# Edits to an antibody Fv directed at a copper-transporting ATPase domain

The target was a heavy-metal-associated (HMA) domain of rat copper-transporting ATPase 1, a pump that moves copper across membranes. The binding site spanned a helix, the neighbouring strands and their connecting loops.

Target sequence: SAITFTIDGMHCKSCVSNIESALSTLQYVSSIVVSLENRSAIVKYNASLVTPEILRKAIEAVSPGQY

Starting Fv: VH: EVQLQQSGAELARPGASVKLSCKASGYTSTYSYMQWVKQRPGQGLEWIGAIFPHNGETRYIQNFKGKATLTADKSSSTAYMQLSSLASEDSAVYYCARDELTETVVGMAYWGQGTSVTVSS VL: DIVMTQSPASLSMAIGEKVTIRCITSTDVLDELNWYQQKPGEPPKLLISEAKNLVPGVPSRFSSSGYGTDFVFTIENMLSEDVADYYCLQEGAPPYTFGGGTKLEIK

Here is the predicted structure of the unmutated complex.
Amino acid sequence: SAITFTIDGMHCKSCVSNIESALSTLQYVSSIVVSLENRSAIVKYNASLVTPEILRKAIEAVSPGQY
Amino acid sequence: EVQLQQSGAELARPGASVKLSCKASGYTSTYSYMQWVKQRPGQGLEWIGAIFPHNGETRYIQNFKGKATLTADKSSSTAYMQLSSLASEDSAVYYCARDELTETVVGMAYWGQGTSVTVSS
Amino acid sequence: DIVMTQSPASLSMAIGEKVTIRCITSTDVLDELNWYQQKPGEPPKLLISEAKNLVPGVPSRFSSSGYGTDFVFTIENMLSEDVADYYCLQEGAPPYTFGGGTKLEIK
């Protein structure tokens, strides 16, 4: 499954690294594509083992209050 | 549109190392994994691993740990694969590929032209 | 690592016939199975993603179905341009693994 998150607070390239690192530690995330231009991340994940809510919380934890 | 340009053919002796490159071009503000795939002559496809060039995070299949080293230079949009301790079984075409993740396409949609590596005694 | 069993290894079909290729995974990959076509001297081309989604521009005679561990790829009404090698790839969990491939030829 793939899901798109809008990350309005994502303004810098270091944000890209932090988001990838947070999501890649969830072993059920197989790929991501991050767009700074669109302030978005598309996440490919195993829906039987992880939920969109878990993914969203991992993104929010990178920079609390920016998601 | 993303285009992937791979480095030219390599001829190497057993025990040597080679470093292959894959340069991404096109109008893009996106960051994604670069995947690497091996294909021996007349044989099937074999996934090697992936790198997220922006931060250098890597993944490898067990068979290639210690054989392949993935690196990237994000300023030049180029990913690299170094193959060490070359042997005859390393003679193959090596592809780089990049993911597309849309509503209808989820997978390695962009491929380089391949780099041939020949290991000869 | 997830083991992929792709069958048959080779297949000869006449123009207009139906082609069927099967891919079995050692563990449940949900719908995270893709199909690739490769012609000689070319890189692989993605035809179908996530078990059933036809990539834009791919002819509708190509299709696939399956879920979990058992997947089927089909070409309705084979054409001469469909002569190629075909591969399944699981992307349910890294490391990704390819099936062994199917060589499709004209009878």

All structures were computed, and every binding outcome was inferred from them without measurement. Antibody residues are marked HC (heavy chain) or LC (light chain), and unmarked residues belong to the target. Numbering is sequential along each chain and follows no antibody scheme.

In the starting model, the HC faced Val16 and Glu20 on the helix and the strand around Ser31, while the LC approached Ser1 and Lys44. Each variant was built from, and compared with, the best design so far, termed the reference.

## HC His57 and HC Arg106

For binding to the target, histidine in place of HC Glu57 with arginine in place of HC Val106 was predicted to be beneficial. HC Glu57 had lain close to the similarly charged Glu20, and histidine replaced that likely repulsion with a hydrogen bond. HC Val106 had rested against Lys44, whereas arginine reached Ala2 and made a backbone hydrogen bond with Lys44. Neither edit could be credited alone, and both were carried forward.

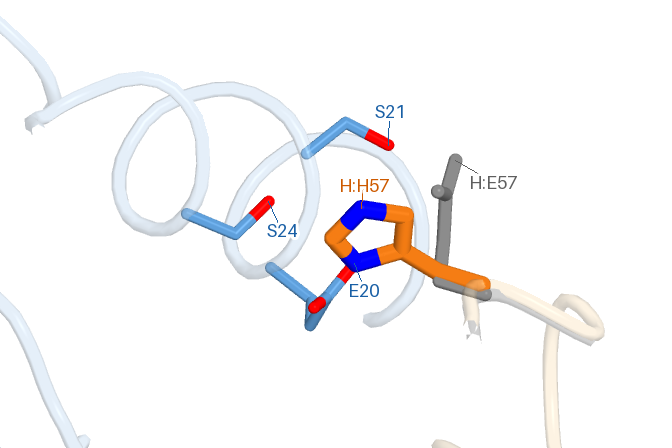
Histidine in place of HC Glu57 near Glu20, Ser21 and Ser24, with the old side chain gray, the new one orange and target residues blue. Dashes in these pictures mark polar contacts in a single prediction; a bond that most other predictions lack is treated as absent in the text.

## HC Ala106 and LC Asp94

The variant with alanine in place of HC Arg106 and aspartate in place of LC Pro94 was predicted to be much the weaker binder. It could not be placed reliably on the target. Alanine may have been too short to preserve the contacts with Ala2 and Lys44, while aspartate added charge where proline had made no consistent contact.

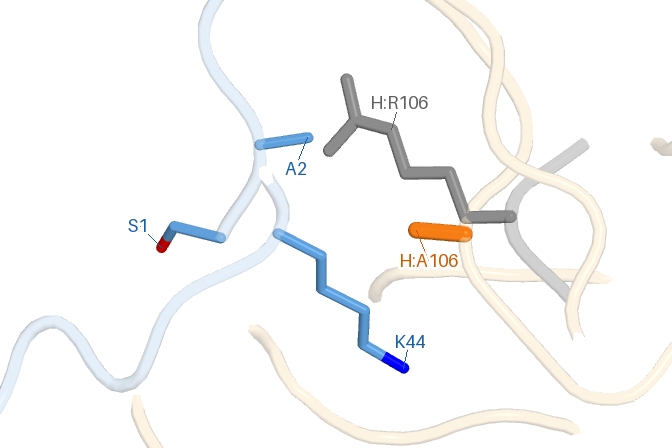
Alanine in place of HC Arg106, with Ser1, Ala2 and Lys44.

## HC Gly29 and HC Tyr55

With glycine in place of HC Ser29 and tyrosine in place of HC Asn55, the Fv was expected to bind less tightly than the reference. Glycine gave up a hydrogen bond to Glu37 and only grazed Ser35 and Leu36. Tyrosine lay against Ser17 and Ser21 but lacked the asparagine's hydrogen bond to Glu20. The new packing apparently did not repay the lost polar contacts.

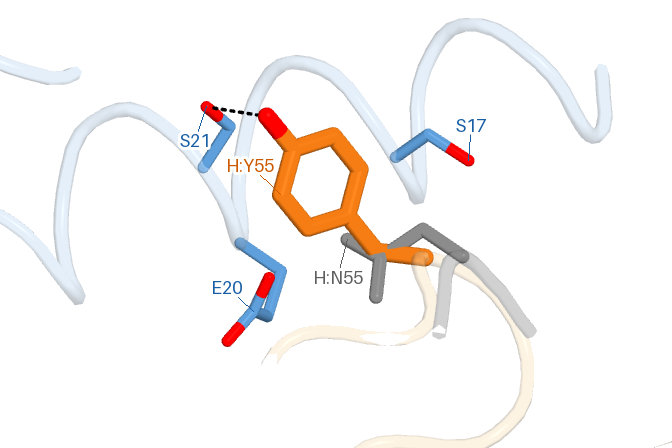
Tyrosine in place of HC Asn55, with Ser17, Glu20 and Ser21.

## LC Asn29 and LC Gly30

Owing to asparagine in place of LC Val29 and glycine in place of LC Leu30, the modelled interaction was reinforced. Leucine had leaned on Asn46 and Ser48, whereas glycine formed a backbone hydrogen bond with Asn46. LC position 29, previously without steady contact, now brushed Asn46. Removing bulk may have let the backbone approach this polar loop, although HC contacts also shifted. This variant became the reference.

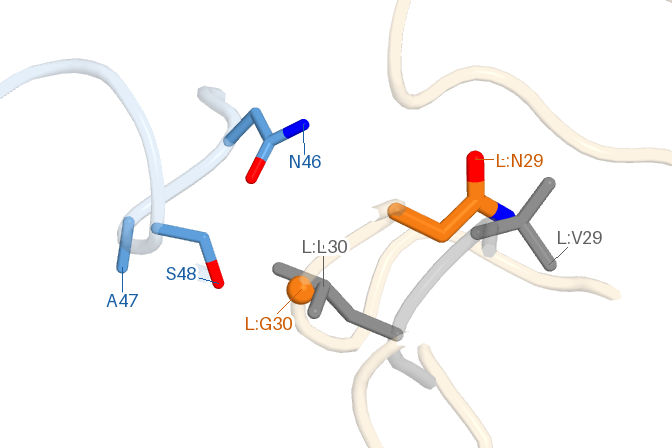
Glycine in place of LC Leu30 and asparagine in place of LC Val29, with Asn46, Ala47 and Ser48.

## HC Val101 and LC Asn92

For predicted binding, valine in place of HC Leu101 with asparagine in place of LC Gly92 was strongly detrimental. No dependable complex emerged. Leucine had covered a largely nonpolar patch formed by Ser31, Ile32, Val33, Ile42 and Lys44, and glycine had made a backbone hydrogen bond with Asn46. Valine may have underfilled the patch, or asparagine crowded the loop.

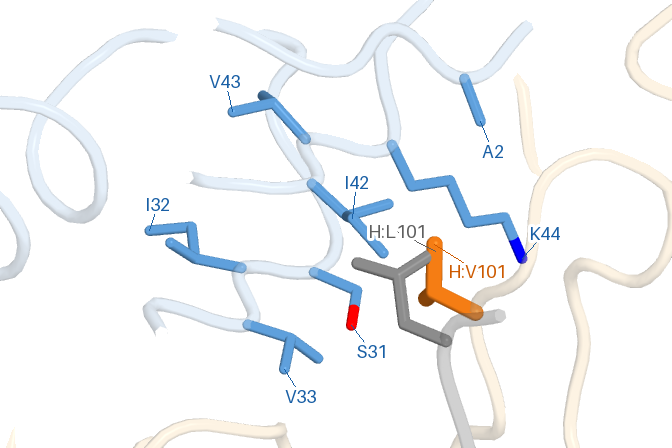
Valine in place of HC Leu101, with Ser31, Ile32, Val33, Ile42 and Lys44.

## HC Ser33 and LC Lys32

The variant carrying serine in place of HC Tyr33 and lysine in place of LC Glu32 was computed to be by far the weaker binder. Its position on the target was uncertain. Tyrosine had contacted Ser30 and Ser31 and bonded to the Ser24 backbone, a reach that serine lacks. Glutamate had formed a salt bridge with Lys44, which another lysine would probably repel.

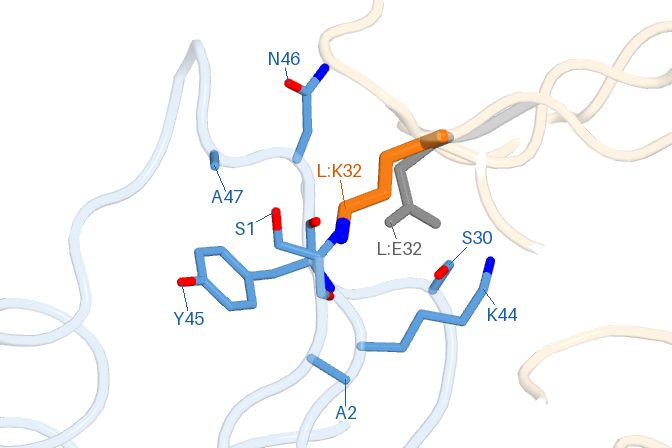
Lysine in place of LC Glu32, laid onto the earlier design's pose, with Ser1, Ser30 and Lys44.

## HC His33 and LC Arg50

With histidine in place of HC Tyr33 and arginine in place of LC Glu50, the Fv was predicted to bind far less tightly. Histidine hydrogen-bonded to Glu20 but lost the tyrosine's contacts with Ser24, Ser30 and Ser31. Glutamate had engaged Ser1 and Lys44, whereas arginine held no steady contact, plausibly because this positive region disfavored it.

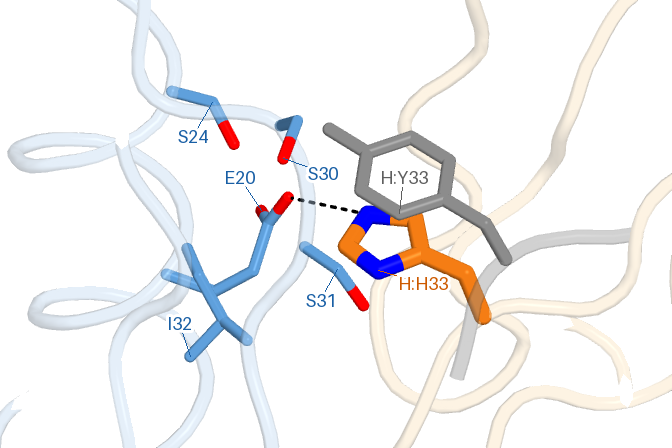
Histidine in place of HC Tyr33, with Glu20, Ser24, Ser30 and Ser31.

## HC Phe33 and HC His52

With phenylalanine in place of HC Tyr33 and histidine in place of HC Phe52, the predicted interaction was essentially undisturbed. Phenylalanine lost the hydrogen bond to Ser24 but still lay against Ser24, Ser30 and Ser31. Histidine met Glu20 and Ile32 as its predecessor had. Ring packing therefore seemed more important than the tyrosine hydroxyl. The reference was retained.

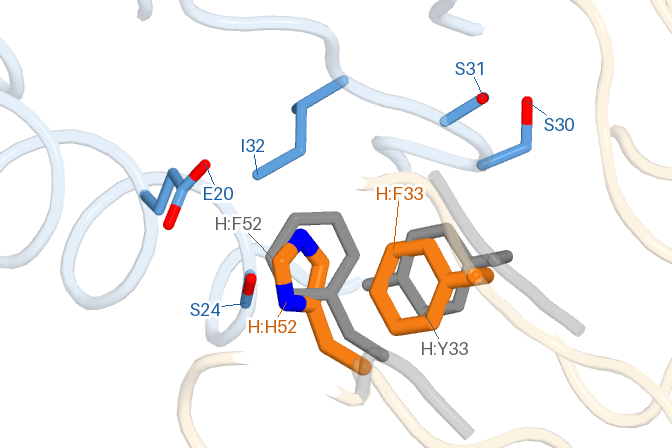
Phenylalanine in place of HC Tyr33 and histidine in place of HC Phe52, with Glu20, Ser24, Ser31 and Ile32.

## HC Tyr55 and HC Ile101

For predicted binding, tyrosine in place of HC Asn55 with isoleucine in place of HC Leu101 was about neutral. Isoleucine covered the same strand residues as leucine, consistent with their similar size and hydrophobicity. Tyrosine lost the asparagine's hydrogen bond, by then directed to Ser24, and only skimmed Ser17. Bonds gained elsewhere to Glu20 and Glu37 may have compensated. Neither edit was kept.

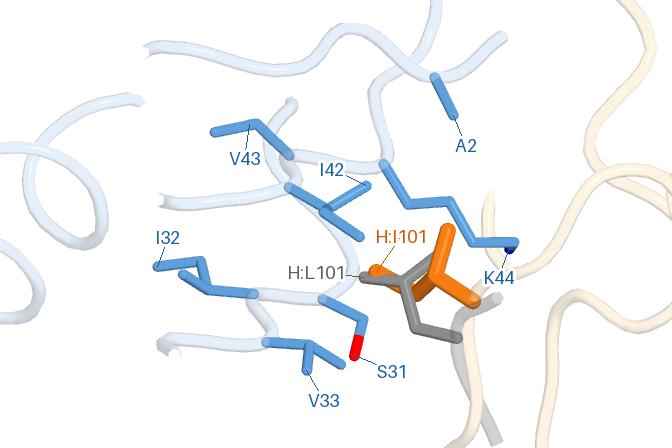
Isoleucine in place of HC Leu101, with Ser31, Ile32, Val33, Ile42 and Lys44.

## HC Trp33 and LC Phe91

The variant with tryptophan in place of HC Tyr33 and phenylalanine in place of LC Glu91 was predicted to be a much weaker binder. No trustworthy binding geometry was found. Phenylalanine could not reproduce the glutamate's salt bridge with Lys44, and tryptophan may have been too large for the space beside Ser30 and Ser31.

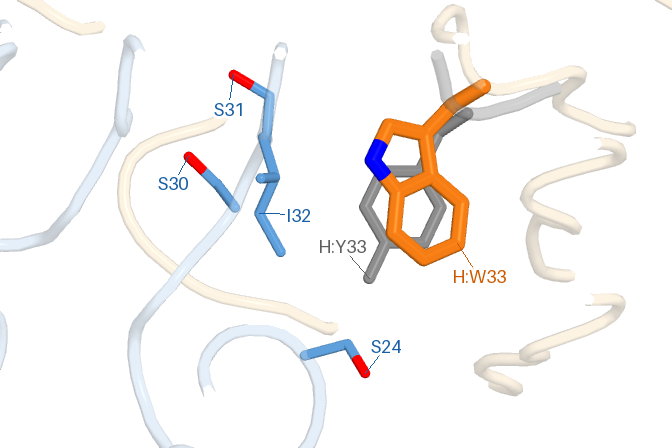
Tryptophan in place of HC Tyr33, with Ser24, Ser30, Ser31 and Ile32.

## HC Phe33 and HC Arg52

With phenylalanine in place of HC Tyr33 and arginine in place of HC Phe52, the Fv was expected to bind far less tightly. Its contacts could not be assigned. Because HC Phe33 had been tolerated alongside HC His52, the comparison implicated arginine. Despite the nearby negative charge, this position apparently needed a ring against Glu20 and Ile32.

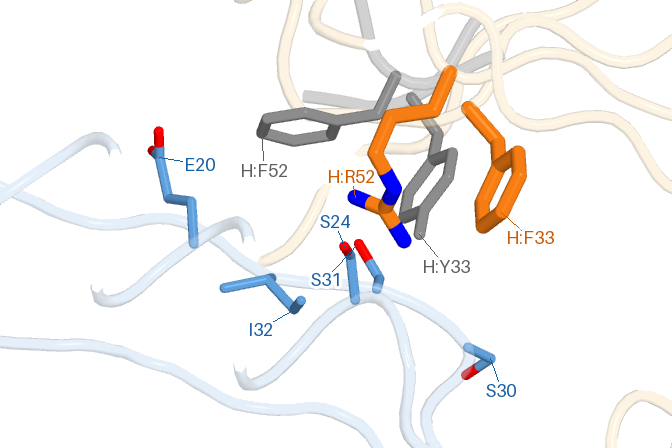
Arginine in place of HC Phe52 and phenylalanine in place of HC Tyr33, with Glu20, Ser31 and Ile32.

## LC Arg29 and LC Arg92

Owing to arginine in place of both LC Asn29 and LC Gly92, the modelled interaction was undermined. LC Arg29 lost the asparagine's faint contact with Asn46. LC Arg92 exchanged the glycine's backbone bond with Asn46 for side-chain bonds to Asn46 and Ser48, and HC contacts rearranged. The contacts did not clearly explain the decline.

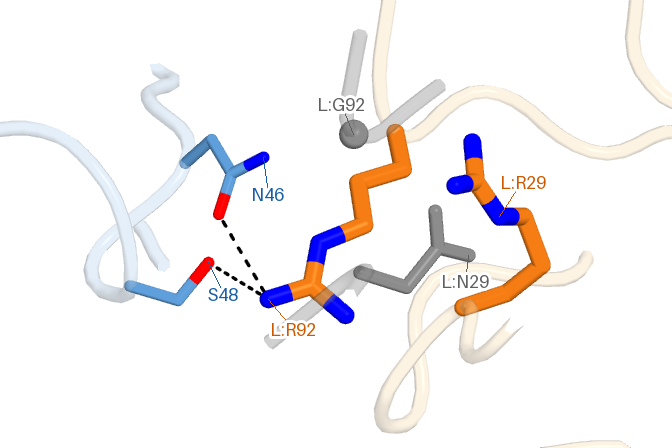
Arginine in place of both LC Gly92 and LC Asn29, with Asn46 and Ser48.

## HC Met33 and HC Leu55

For computed binding, methionine in place of HC Tyr33 with leucine in place of HC Asn55 was severely detrimental. The complex could not be modelled with confidence. Both original residues had hydrogen-bonded to Ser24, which these nonpolar side chains were unlikely to do, and methionine also lacked the ring that had met Ser30 and Ser31.

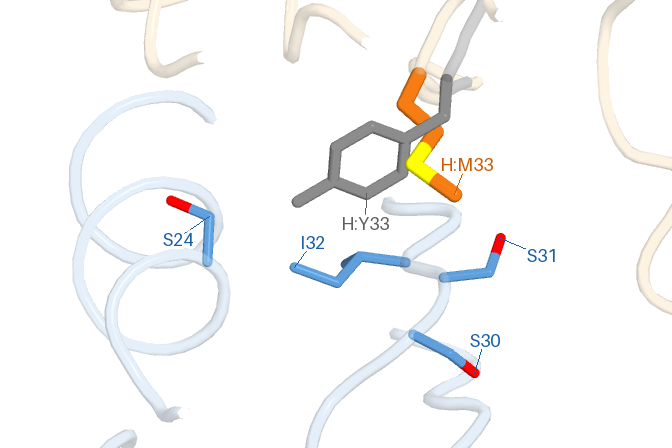
Methionine in place of HC Tyr33, with Ser24, Ser30, Ser31 and Ile32.

## HC Arg33 and HC Tyr101

The variant bearing arginine in place of HC Tyr33 and tyrosine in place of HC Leu101 was predicted to be far the weaker binder. Its placement remained unresolved. Arginine may have buried a charge beside Ser30 and Ser31, and tyrosine may have overfilled the leucine's patch around Val33 and Ile42.

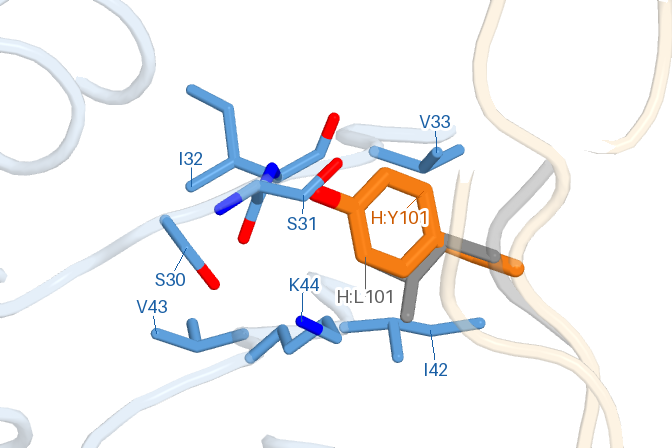
Tyrosine in place of HC Leu101, laid onto the earlier design's pose, with Ser31, Val33, Ile42 and Lys44.

## HC Lys27 and LC Leu28

With lysine in place of HC Tyr27 and leucine in place of LC Asp28, the Fv was predicted to bind more tightly. HC position 27 made no steady contact before or after. Leucine kept the aspartate's backbone bond with Asn46 but lost its bond to Ser48. Elsewhere, HC Tyr31 regained contact with Val16 and Leu36, and HC Tyr33 its bond to Glu20. The same shifts had accompanied the unfavorable double-arginine variant, so the contacts left the gain unexplained. Both edits entered the reference.

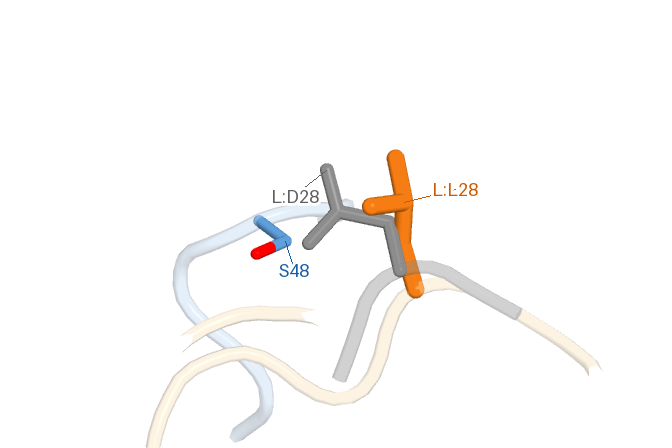
Leucine in place of LC Asp28, with Ser48.

## HC Gln106 and LC Ile92

Owing to glutamine in place of HC Arg106 and isoleucine in place of LC Gly92, the predicted interaction was undermined. Glutamine preserved contact with Ala2 and Lys44 and added a backbone bond with the latter. Isoleucine reached Tyr28 but lost the glycine's bond with Asn46. Backbone bonds from LC Leu28 to Asn46 and LC Gly30 to Ser48 also disappeared, suggesting that added bulk displaced the LC from this loop.

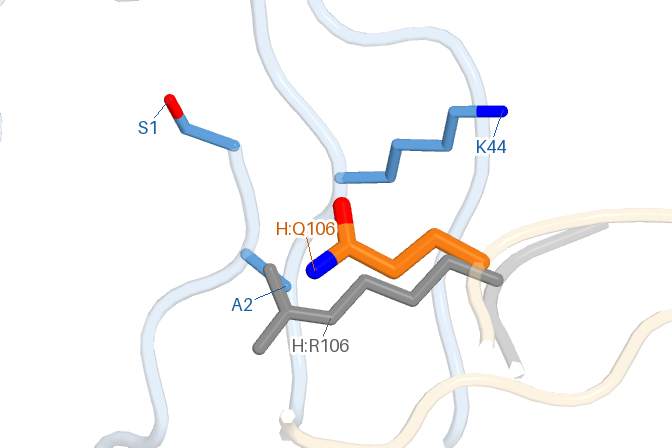
Glutamine in place of HC Arg106, with Ser1, Ala2 and Lys44.

## HC Ser33 and LC Asp32

For predicted binding, serine in place of HC Tyr33 with aspartate in place of LC Glu32 was strongly detrimental. No credible bound arrangement resulted. Serine removed a side chain that had bonded to Glu20 and rested against Ser31 and Ile32. Aspartate kept the negative charge but may have been too short to engage both Lys44 and Ser1.

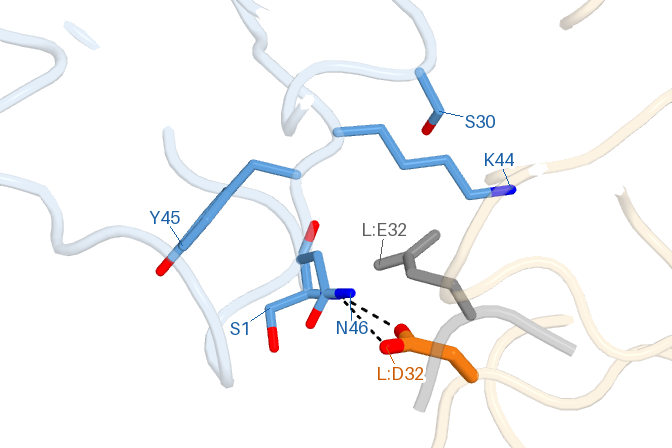
Aspartate in place of LC Glu32, with Ser1, Lys44, Tyr45 and Asn46.

## Final design and target preferences

The best design combined HC Lys27, HC His57 and HC Arg106 with LC Leu28, LC Asn29 and LC Gly30. It was predicted to bind far better than the starting Fv, through a confidently modelled interface.

Final Fv: VH: EVQLQQSGAELARPGASVKLSCKASGKTSTYSYMQWVKQRPGQGLEWIGAIFPHNGHTRYIQNFKGKATLTADKSSSTAYMQLSSLASEDSAVYYCARDELTETVRGMAYWGQGTSVTVSS VL: DIVMTQSPASLSMAIGEKVTIRCITSTLNGDELNWYQQKPGEPPKLLISEAKNLVPGVPSRFSSSGYGTDFVFTIENMLSEDVADYYCLQEGAPPYTFGGGTKLEIK

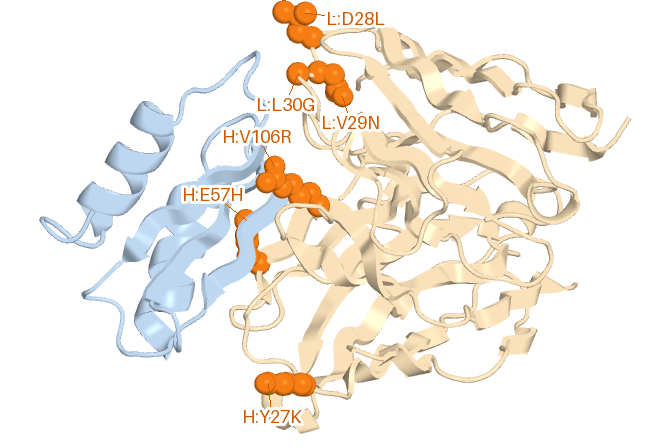
The final complex, with the target pale blue, the binder pale orange and side chains that differ from the start as orange spheres.

Because edits were paired, most single-position preferences remained inferences. Around Glu20, the predictions favored hydrogen-bond donors, namely HC Asn55 and HC His57, over a neighbouring acid. They also favored moderately sized rings: tyrosine or phenylalanine at HC position 33, and phenylalanine or histidine at HC position 52. The patch around Val33 and Ile42 suited leucine or isoleucine at HC position 101, with HC Arg106 extending to Ala2.

Around Lys44 and Ser1, the predictions favored keeping LC Glu32, LC Glu50 and LC Glu91, while the Asn46 loop suited backbone hydrogen bonds from LC Gly30 and LC Gly92. They disfavored variants that reversed, removed or shortened those acids, added a side chain at LC position 92, changed the size of HC residue 101, put arginine at HC position 52, or departed from tyrosine and phenylalanine at HC position 33.